The starting design was an 80-residue minibinder that lay with its third and fourth helices against a cysteine methyltransferase from Actinomycetota.

Target sequence: MLESGRAEQIISRVRAVPAGFVSTYGDLCPGAPRAAGRALAECEDPSLPWQRIVRADGSLAKGSRQRRLLIAEGVPFRGRRVEMDVARVPAEALDQLASDLEHADPARGTR

Starting binder: MDPEEILENMSDEEFMELLEAMEKSKSFSKKQKLKARMLRRLIKKYGSGSVKMAKVLLLFDVKKDPKYKEKFLREVKKQQ

Structure prediction before any mutation:
């Protein structure tokens, strides 16, 4: 029961990350980043912007496919890693953005 | 002055002008300028509904760095 609700919260947070930006697995589920990774892996929504979730150091779990998607969205890189200082949406911002999306959804339908 | 209150009271047009000024100012670092450009692109792509999101993202950066906060407040004053 709680695991299902947590996965739904994680997925809701993923949807709040706008194109051109990223968040970390820890931002999606503070204290339990592996639960965030599991929720992403198990999500069946093909429109989920999974590419916007990266490791804390800006490295990519899904290799060159993820990199190409992020570059196309305008995410800045420094070498092989995302430039996290400018591109990261922190956990605190995600909670506020996800709350705002319940009332308006300008970013949800685009990657 | 409180950056959160300033941003909350700023119109969408005033906010876009602020971001443009920040992007072009020599007072801000390369990363701060890049962030301003990214926020302008966000608003252009998603429209007025994303302005609140962009303000939140800027506010988190401004609040954590006293020197950035000082530069932000100075730039806001110039835009008045």
């Amino acid at each position: 029961m709680l695991e299902s609700g947590r996965a739904e919260q994680i997925i809701s947070r993923v949807r709040a990350v706008p194109a051109g930006f990223v968040s970390t697995y820890g931002d999606l589920c503070p204290g339990a980043p592996r639960a965030a990774g599991r929720a992403l892996a198990e999500c069946e929504d093909p429109s989920l912007p999974w590419q916007r979730i990266v490791r804390a150091d800006g490295s990519l779990a899904k290799g060159s496919r993820q990199r190409r998607l992020l570059i196309a969205e305008g995410v800045p890189f420094r070498g092989r890693r995302v430039e996290m200082d400018v591109a990261r949406v922190p956990a605190e911002a995600l909670d506020q953005l996800a709350s705002d999306l319940e009332h308006a959804d300008p970013a949800r339908g685009t990657r | 002055m409180d950056p959160e209150e300033i941003l909350e009271n700023m119109s969408d047009e005033e906010f876009m002008e602020l971001l443009e000024a920040m992007e072009k100012s020599k007072s801000f670092s390369k990363k701060q300028k890049l962030k301003a450009r990214m926020l302008r692109r966000l608003i252009k792509k998603y429209g007025s509904g994303s302005v609140k999101m962009a303000k939140v993202l800027l506010l988190f950066d401004v609040k954590k760095d006293p020197k950035y906060k000082e530069k932000f407040l100075r730039e806001v004053k110039k835009q008045q």

Helix 3 covered the target's Phe21, Pro76 and Val86, while helix 4 ran past its Val89, Ala93 and Leu97. Salt bridges tied binder Lys31 to target Glu83 and Asp85, and binder Lys52 to target Asp100. Every structure and outcome here was computed, not measured.

## Step 1: position 35

Predicted binding deteriorated sharply with valine in place of the binder's Lys35. This helix 3 lysine had leaned on the target's Phe21 and Val86 and hydrogen-bonded to the Val86 backbone. Valine, short and without a side-chain donor, only touched Val86, suggesting that reach and hydrogen bonding mattered.

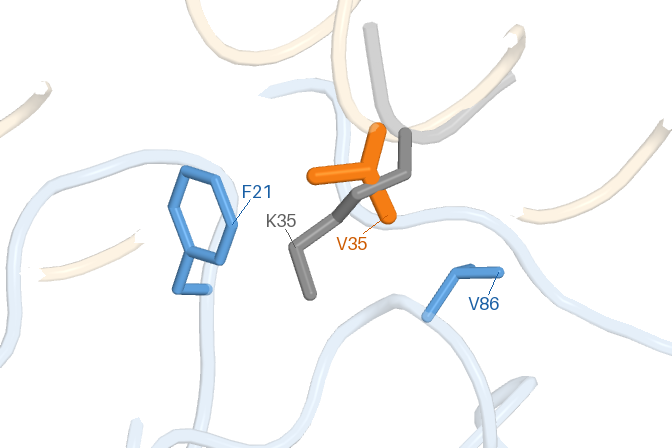
Valine in place of Lys35 by Phe21 and Val86, with the old side chain gray, the new orange and target residues blue. These views use one predicted model apiece and draw its polar contacts as dashes; the description keeps to bonds found in a majority of the models.

## Step 2: position 39

With tryptophan in place of Leu39 in helix 3, the modelled complex showed badly impaired binding. Both side chains met the target's Phe21, but binder Lys35 lost that ring and its hydrogen bond. The bulky indole probably crowded its neighbour.

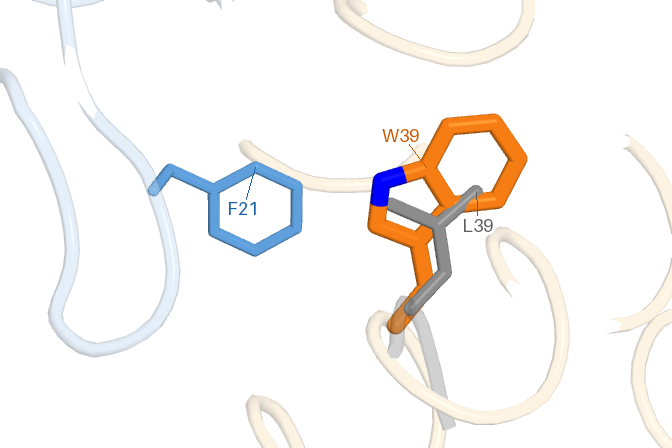
Tryptophan in place of Leu39, beside the target's Phe21.

## Step 3: positions 34, 56 and 57

With glutamate in place of Leu34, leucine in place of Val56 and phenylalanine in place of Leu57, predicted binding fell steeply. Glu34 brought charge against the target's nonpolar Pro76 and Val86. In helix 4, Phe57 reached further, to target Pro90 and Leu97, but Leu56 lost Gln96. Binder Lys35 and Met38 both left Phe21.

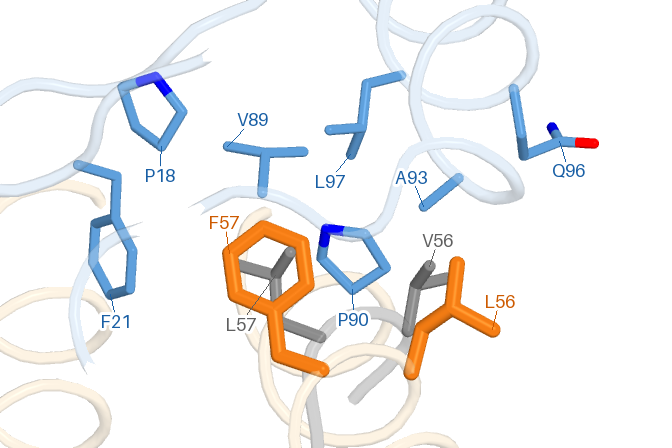
Phenylalanine in place of Leu57 and leucine in place of Val56, near target Phe21, Val89 and Ala93.

## Step 4: positions 42, 46 and 60

Histidine in place of Leu42, phenylalanine in place of Tyr46 and arginine in place of Phe60 gave weaker predicted binding than the best design so far. His42 traded the target's Phe21 for Arg111 and a hydrogen bond to the Ala19 backbone, a bond that Phe46, lacking a hydroxyl, lost. Arg60 still met target Glu92 and Ala93. Individual effects could not be separated.

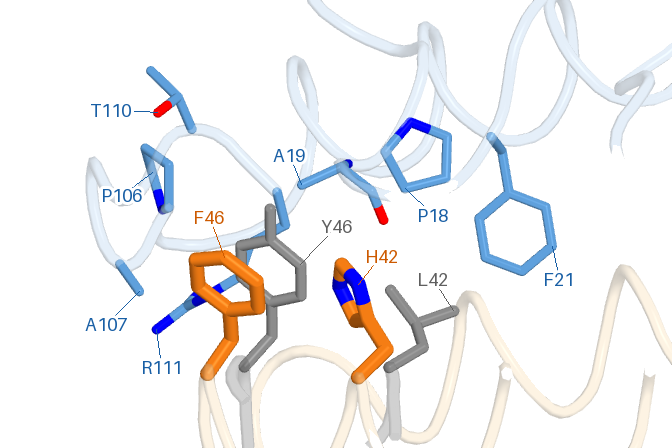
Histidine in place of Leu42 and phenylalanine in place of Tyr46, near target Pro18, Ala19 and Phe21.

## Step 5: position 38

Once valine stood in place of Met38, the predicted interaction was severely undermined. From helix 3, methionine had spanned the target's Phe21, Pro76, Val86 and Ala87. Valine reached only Val86 and the binder shifted, apparently because this hydrophobic patch needed a larger side chain.

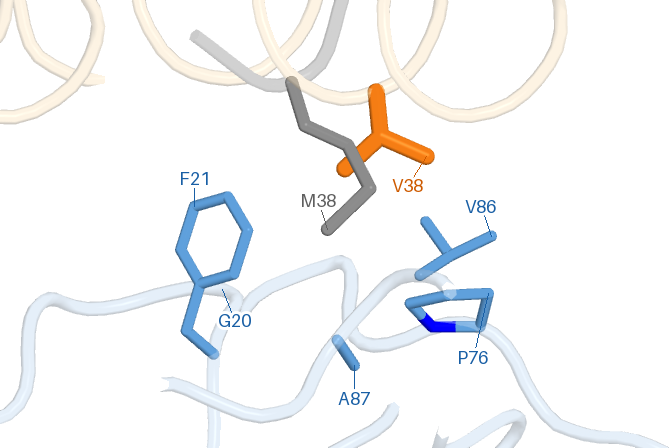
Valine in place of Met38, with target Phe21, Pro76, Val86 and Ala87.

## Step 6: positions 26, 50 and 57

Predicted binding improved with serine in place of Lys26, threonine in place of Ser50 and isoleucine in place of Leu57. Neither loop position 26 nor helix 4 position 50 held steady contact, before or after. Ile57 kept the target's Phe21 and Val89 and added Pro18, and binder Lys64 gained a salt bridge to target Glu92. Isoleucine's branching may have fitted better, though it was never tested alone. All three replacements were carried forward.

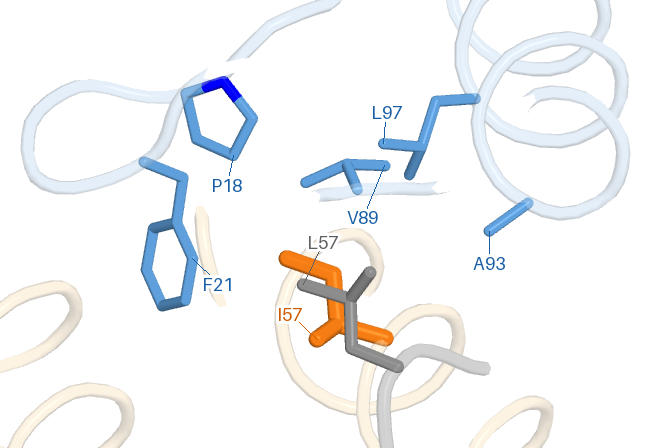
Isoleucine in place of Leu57, among target Pro18, Phe21 and Val89.

## Step 7: positions 42, 57 and 60

With methionine in place of Leu42, proline in place of Ile57 and methionine in place of Phe60, the complex showed greatly impaired predicted binding. The binder moved: Met42 reached the target's Phe21, but Pro57 only grazed Arg88 and Pro90, and Met60 left Glu92 and Ala93 for Pro90. Proline may have distorted helix 4.

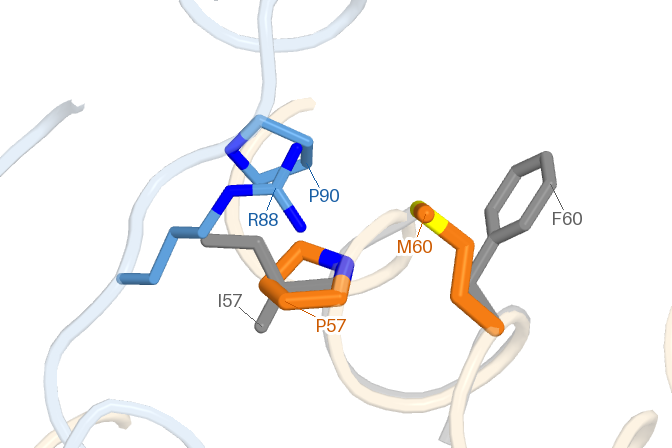
Proline in place of Ile57 and methionine in place of Phe60 near target Arg88 and Pro90, with the old binder overlaid on the new pose.

## Step 8: position 56

With isoleucine in place of Val56, predicted binding stayed about level. This helix 4 position kept the target's Gln96 and Leu97 but lost Ala93, and the Lys64 salt bridge disappeared. An extra carbon seemed tolerable, but valine was retained.

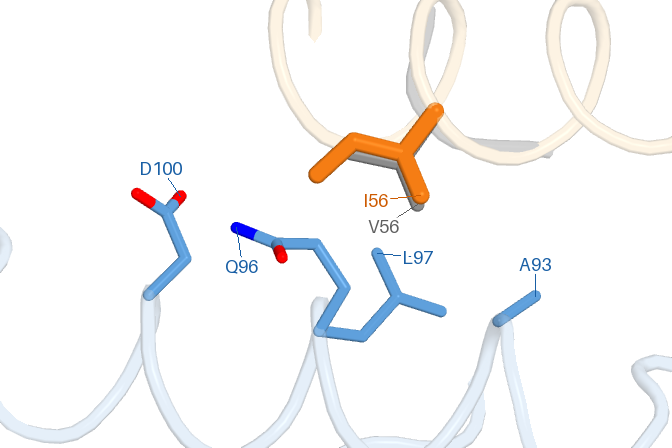
Isoleucine in place of Val56, near target Ala93, Gln96 and Leu97.

## Step 9: positions 35, 42 and 53

Phenylalanine in place of Lys35, arginine in place of Leu42 and proline in place of Met53 were together predicted to be far weaker than the best design so far. Arg42 hydrogen-bonded to the target's Ala19 backbone but left Pro18. Phe35 kept only its touch on Val86, while Pro53, in helix 4, lost Pro18 and merely brushed Leu97.

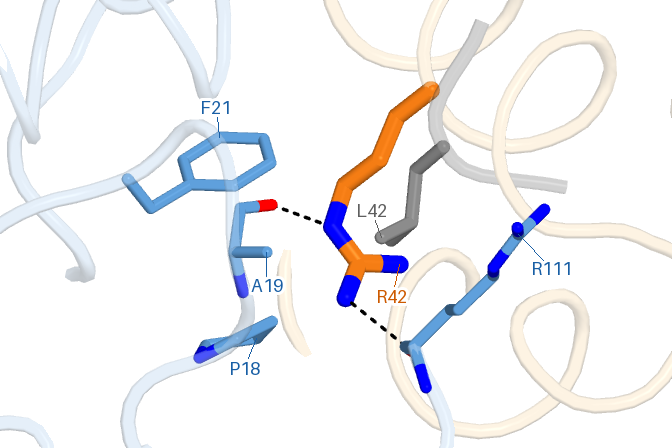
Arginine in place of Leu42, near target Pro18, Ala19 and Phe21.

## Step 10: positions 35, 41 and 64

Once isoleucine stood in place of Lys35, Arg41 and Lys64, the predicted interaction was badly undermined. No reliable placement emerged. Arg41 had only skimmed the target's Gly74, but the lysines had bonded to its Val86 backbone and Glu92, which isoleucine's side chain cannot do.

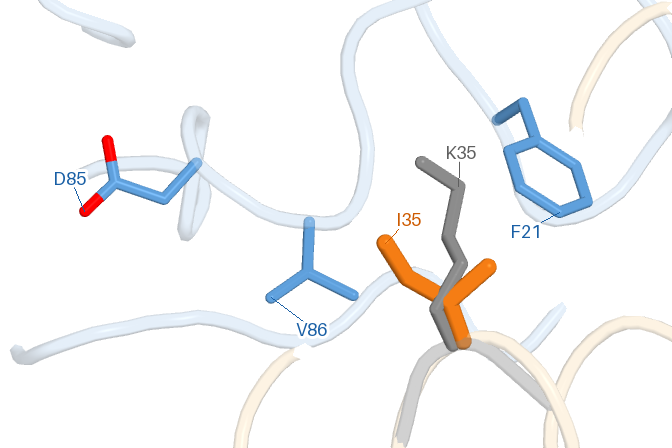
Isoleucine in place of Lys35 near target Phe21, Asp85 and Val86, overlaid on the earlier design's pose.

## Step 11: positions 39, 52 and 56

Predicted binding deteriorated greatly with tyrosine in place of Leu39, arginine in place of Lys52 and isoleucine in place of Val56. Arg52 preserved the salt bridge to target Asp100, and Ile56 had been tolerated alone. Suspicion fell on Tyr39: like tryptophan, it met the target's Phe21 while binder Lys35 lost it. Binder Lys31 also let go of Asp85.

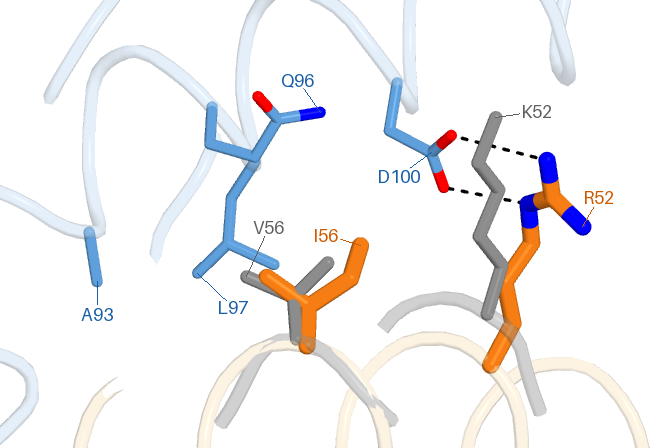
Isoleucine in place of Val56 and arginine in place of Lys52, near target Gln96, Leu97 and Asp100.

## Step 12: position 42

With phenylalanine in place of Leu42, the modelled complex showed strongly impaired binding. The helix 3 ring kept the target's Pro18 and added Phe21, while the Lys64 salt bridge vanished. That bridge had been dispensable in step 8, so the contacts did not explain the drop.

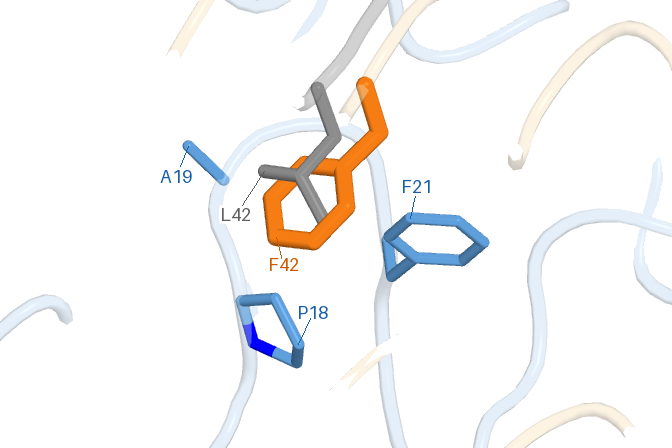
Phenylalanine in place of Leu42, near target Pro18, Ala19 and Phe21.

## Step 13: position 38

With tyrosine in place of Met38, predicted binding stayed roughly level. Tyrosine lost the target's Phe21 but still covered Pro76, Val86 and Ala87, and hydrogen-bonded to the Gly20 and Gly74 backbones. Those bonds perhaps offset losses nearby, including binder Lys35's contact with Phe21. Methionine was retained.

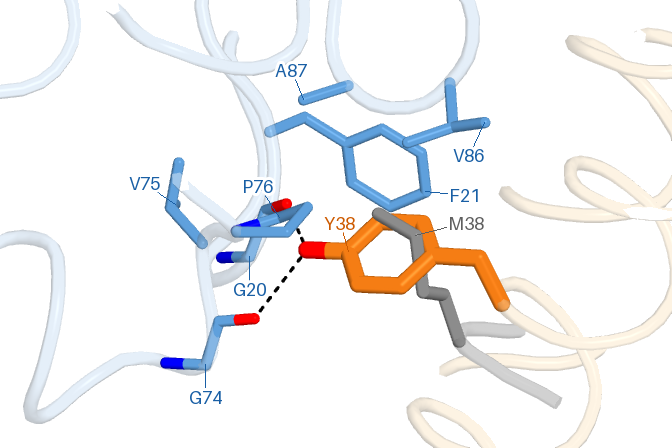
Tyrosine in place of Met38, among target Gly20, Gly74, Pro76 and Val86.

## Step 14: positions 53, 56 and 60

Glutamine in place of Met53, serine in place of Val56 and leucine in place of Phe60 gave far weaker predicted binding than the best design so far. The binder could not be placed with confidence. These helix 4 residues had covered the target's Pro18, Ala93 and Leu97, and smaller or more polar ones plausibly offered too little nonpolar surface.

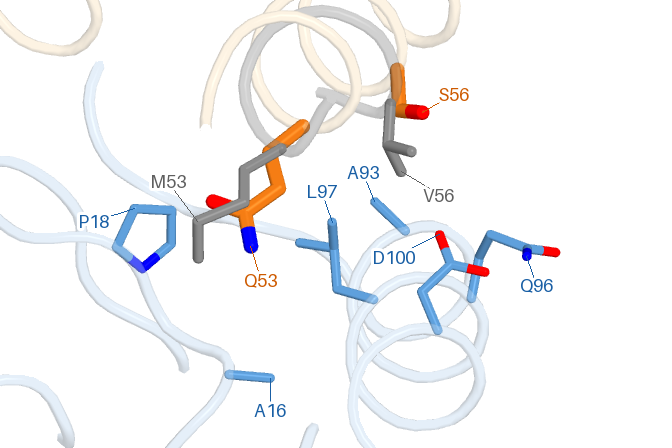
Glutamine in place of Met53 and serine in place of Val56, near target Pro18, Ala93 and Leu97.

## Step 15: position 53

Once glutamate stood in place of Met53, the predicted interaction was strengthened. The position gave up the target's Pro18, kept Leu97, and formed salt bridges to Arg108 and Arg111; binder Tyr46 also met Arg111. Matching these positive charges probably explained the gain, which came despite losing the Lys64 bridge. Glu53 was carried forward.

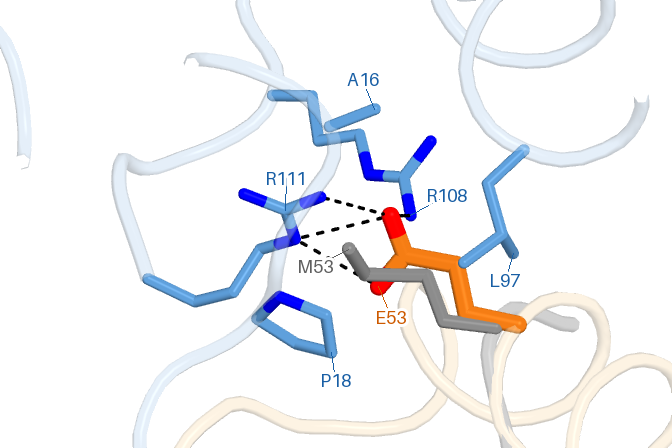
Glutamate in place of Met53, with target Leu97, Arg108 and Arg111.

## Step 16: positions 31, 34 and 56

Predicted binding deteriorated severely with leucine in place of Lys31, isoleucine in place of Leu34 and glycine in place of Val56. No dependable pose remained. Leucine could not pair with the target's Glu83 and Asp85, Ile34 changed the shape facing Pro76 and Val86, and glycine, a poor helix former, offered Leu97 no side chain. Any could have contributed.

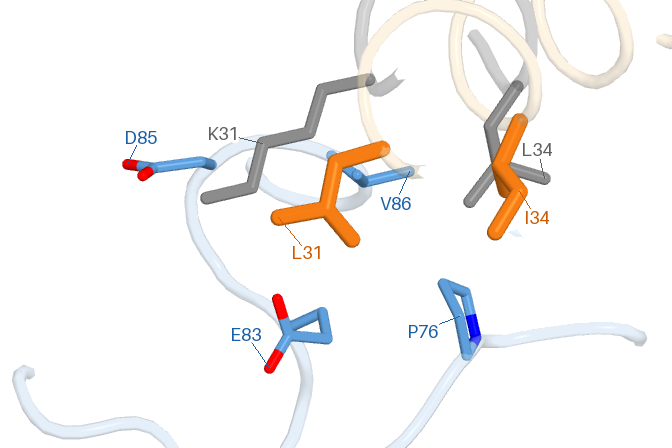
Leucine in place of Lys31 and isoleucine in place of Leu34, near target Pro76, Glu83, Asp85 and Val86.

## Step 17: positions 42, 46 and 56

With valine in place of Leu42, glutamate in place of Tyr46 and tyrosine in place of Val56, the complex showed heavily impaired predicted binding. Val42 exchanged the target's Pro18 for Phe21, and Tyr56 lost Ala93. Glu46 gave up Ala19 and Arg111, so an acid near that arginine did not guarantee a salt bridge.

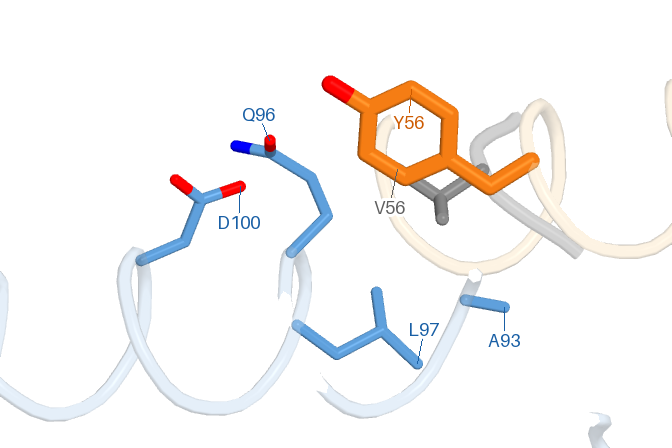
Tyrosine in place of Val56, near target Ala93, Gln96 and Leu97.

## Step 18: positions 35, 50 and 60

With threonine in place of Lys35, asparagine in place of Thr50 and methionine in place of Phe60, predicted binding fell a long way. The binder's position became uncertain. Thr50 had only grazed the target's Arg111, so shortening Lys35 and removing the ring against target Glu92 and Ala93 seemed likelier causes.

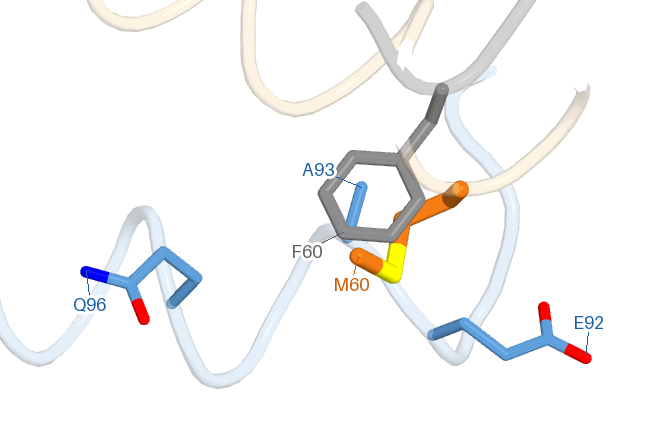
Methionine in place of Phe60, near target Glu92, Ala93 and Gln96.

## What the predictions favor

The best design overall came from step 15 and carried Ser26, Thr50, Glu53 and Ile57. It was predicted to bind far better than the start, with a confidently modelled interface.

Final binder: MDPEEILENMSDEEFMELLEAMEKSSSFSKKQKLKARMLRRLIKKYGSGTVKEAKVILLFDVKKDPKYKEKFLREVKKQQ

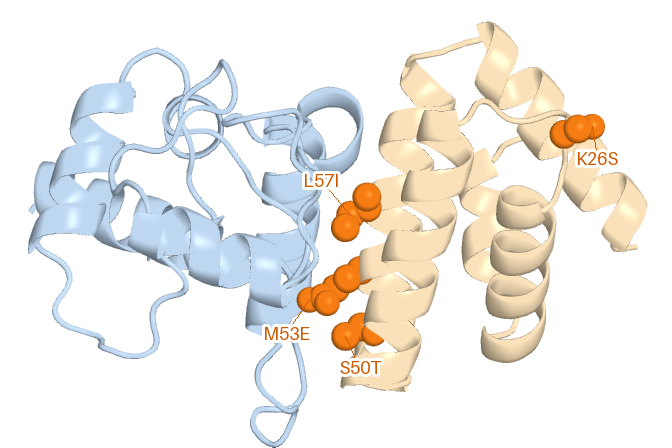
The final complex, with the target pale blue, the binder pale orange and the side chains that differ from the start as orange spheres.

The predictions favor a hydrophobic centre with matched charges around it. On helix 3, Lys35 reaches the target's Phe21 and the Val86 backbone, position 38 needs the length of methionine or tyrosine to cover Pro76 and Ala87, and leucine suits 39 and 42. On helix 4, they favor glutamate at 53 for the target's Arg108 and Arg111, and valine or isoleucine at 56 against Leu97.

Less certainly, since these were changed only in combination, they favor Ile57 against the target's Phe21 and Val89, Leu34 against Pro76, aromatics at 46 and 60, and positive charges at 31 and 52 facing Glu83, Asp85 and Asp100. They disfavor short side chains at 35 or 38, aromatic rings at 39 or 42, and probably proline or glycine in helix 4's contact face. Added contacts alone did not ensure better predicted binding.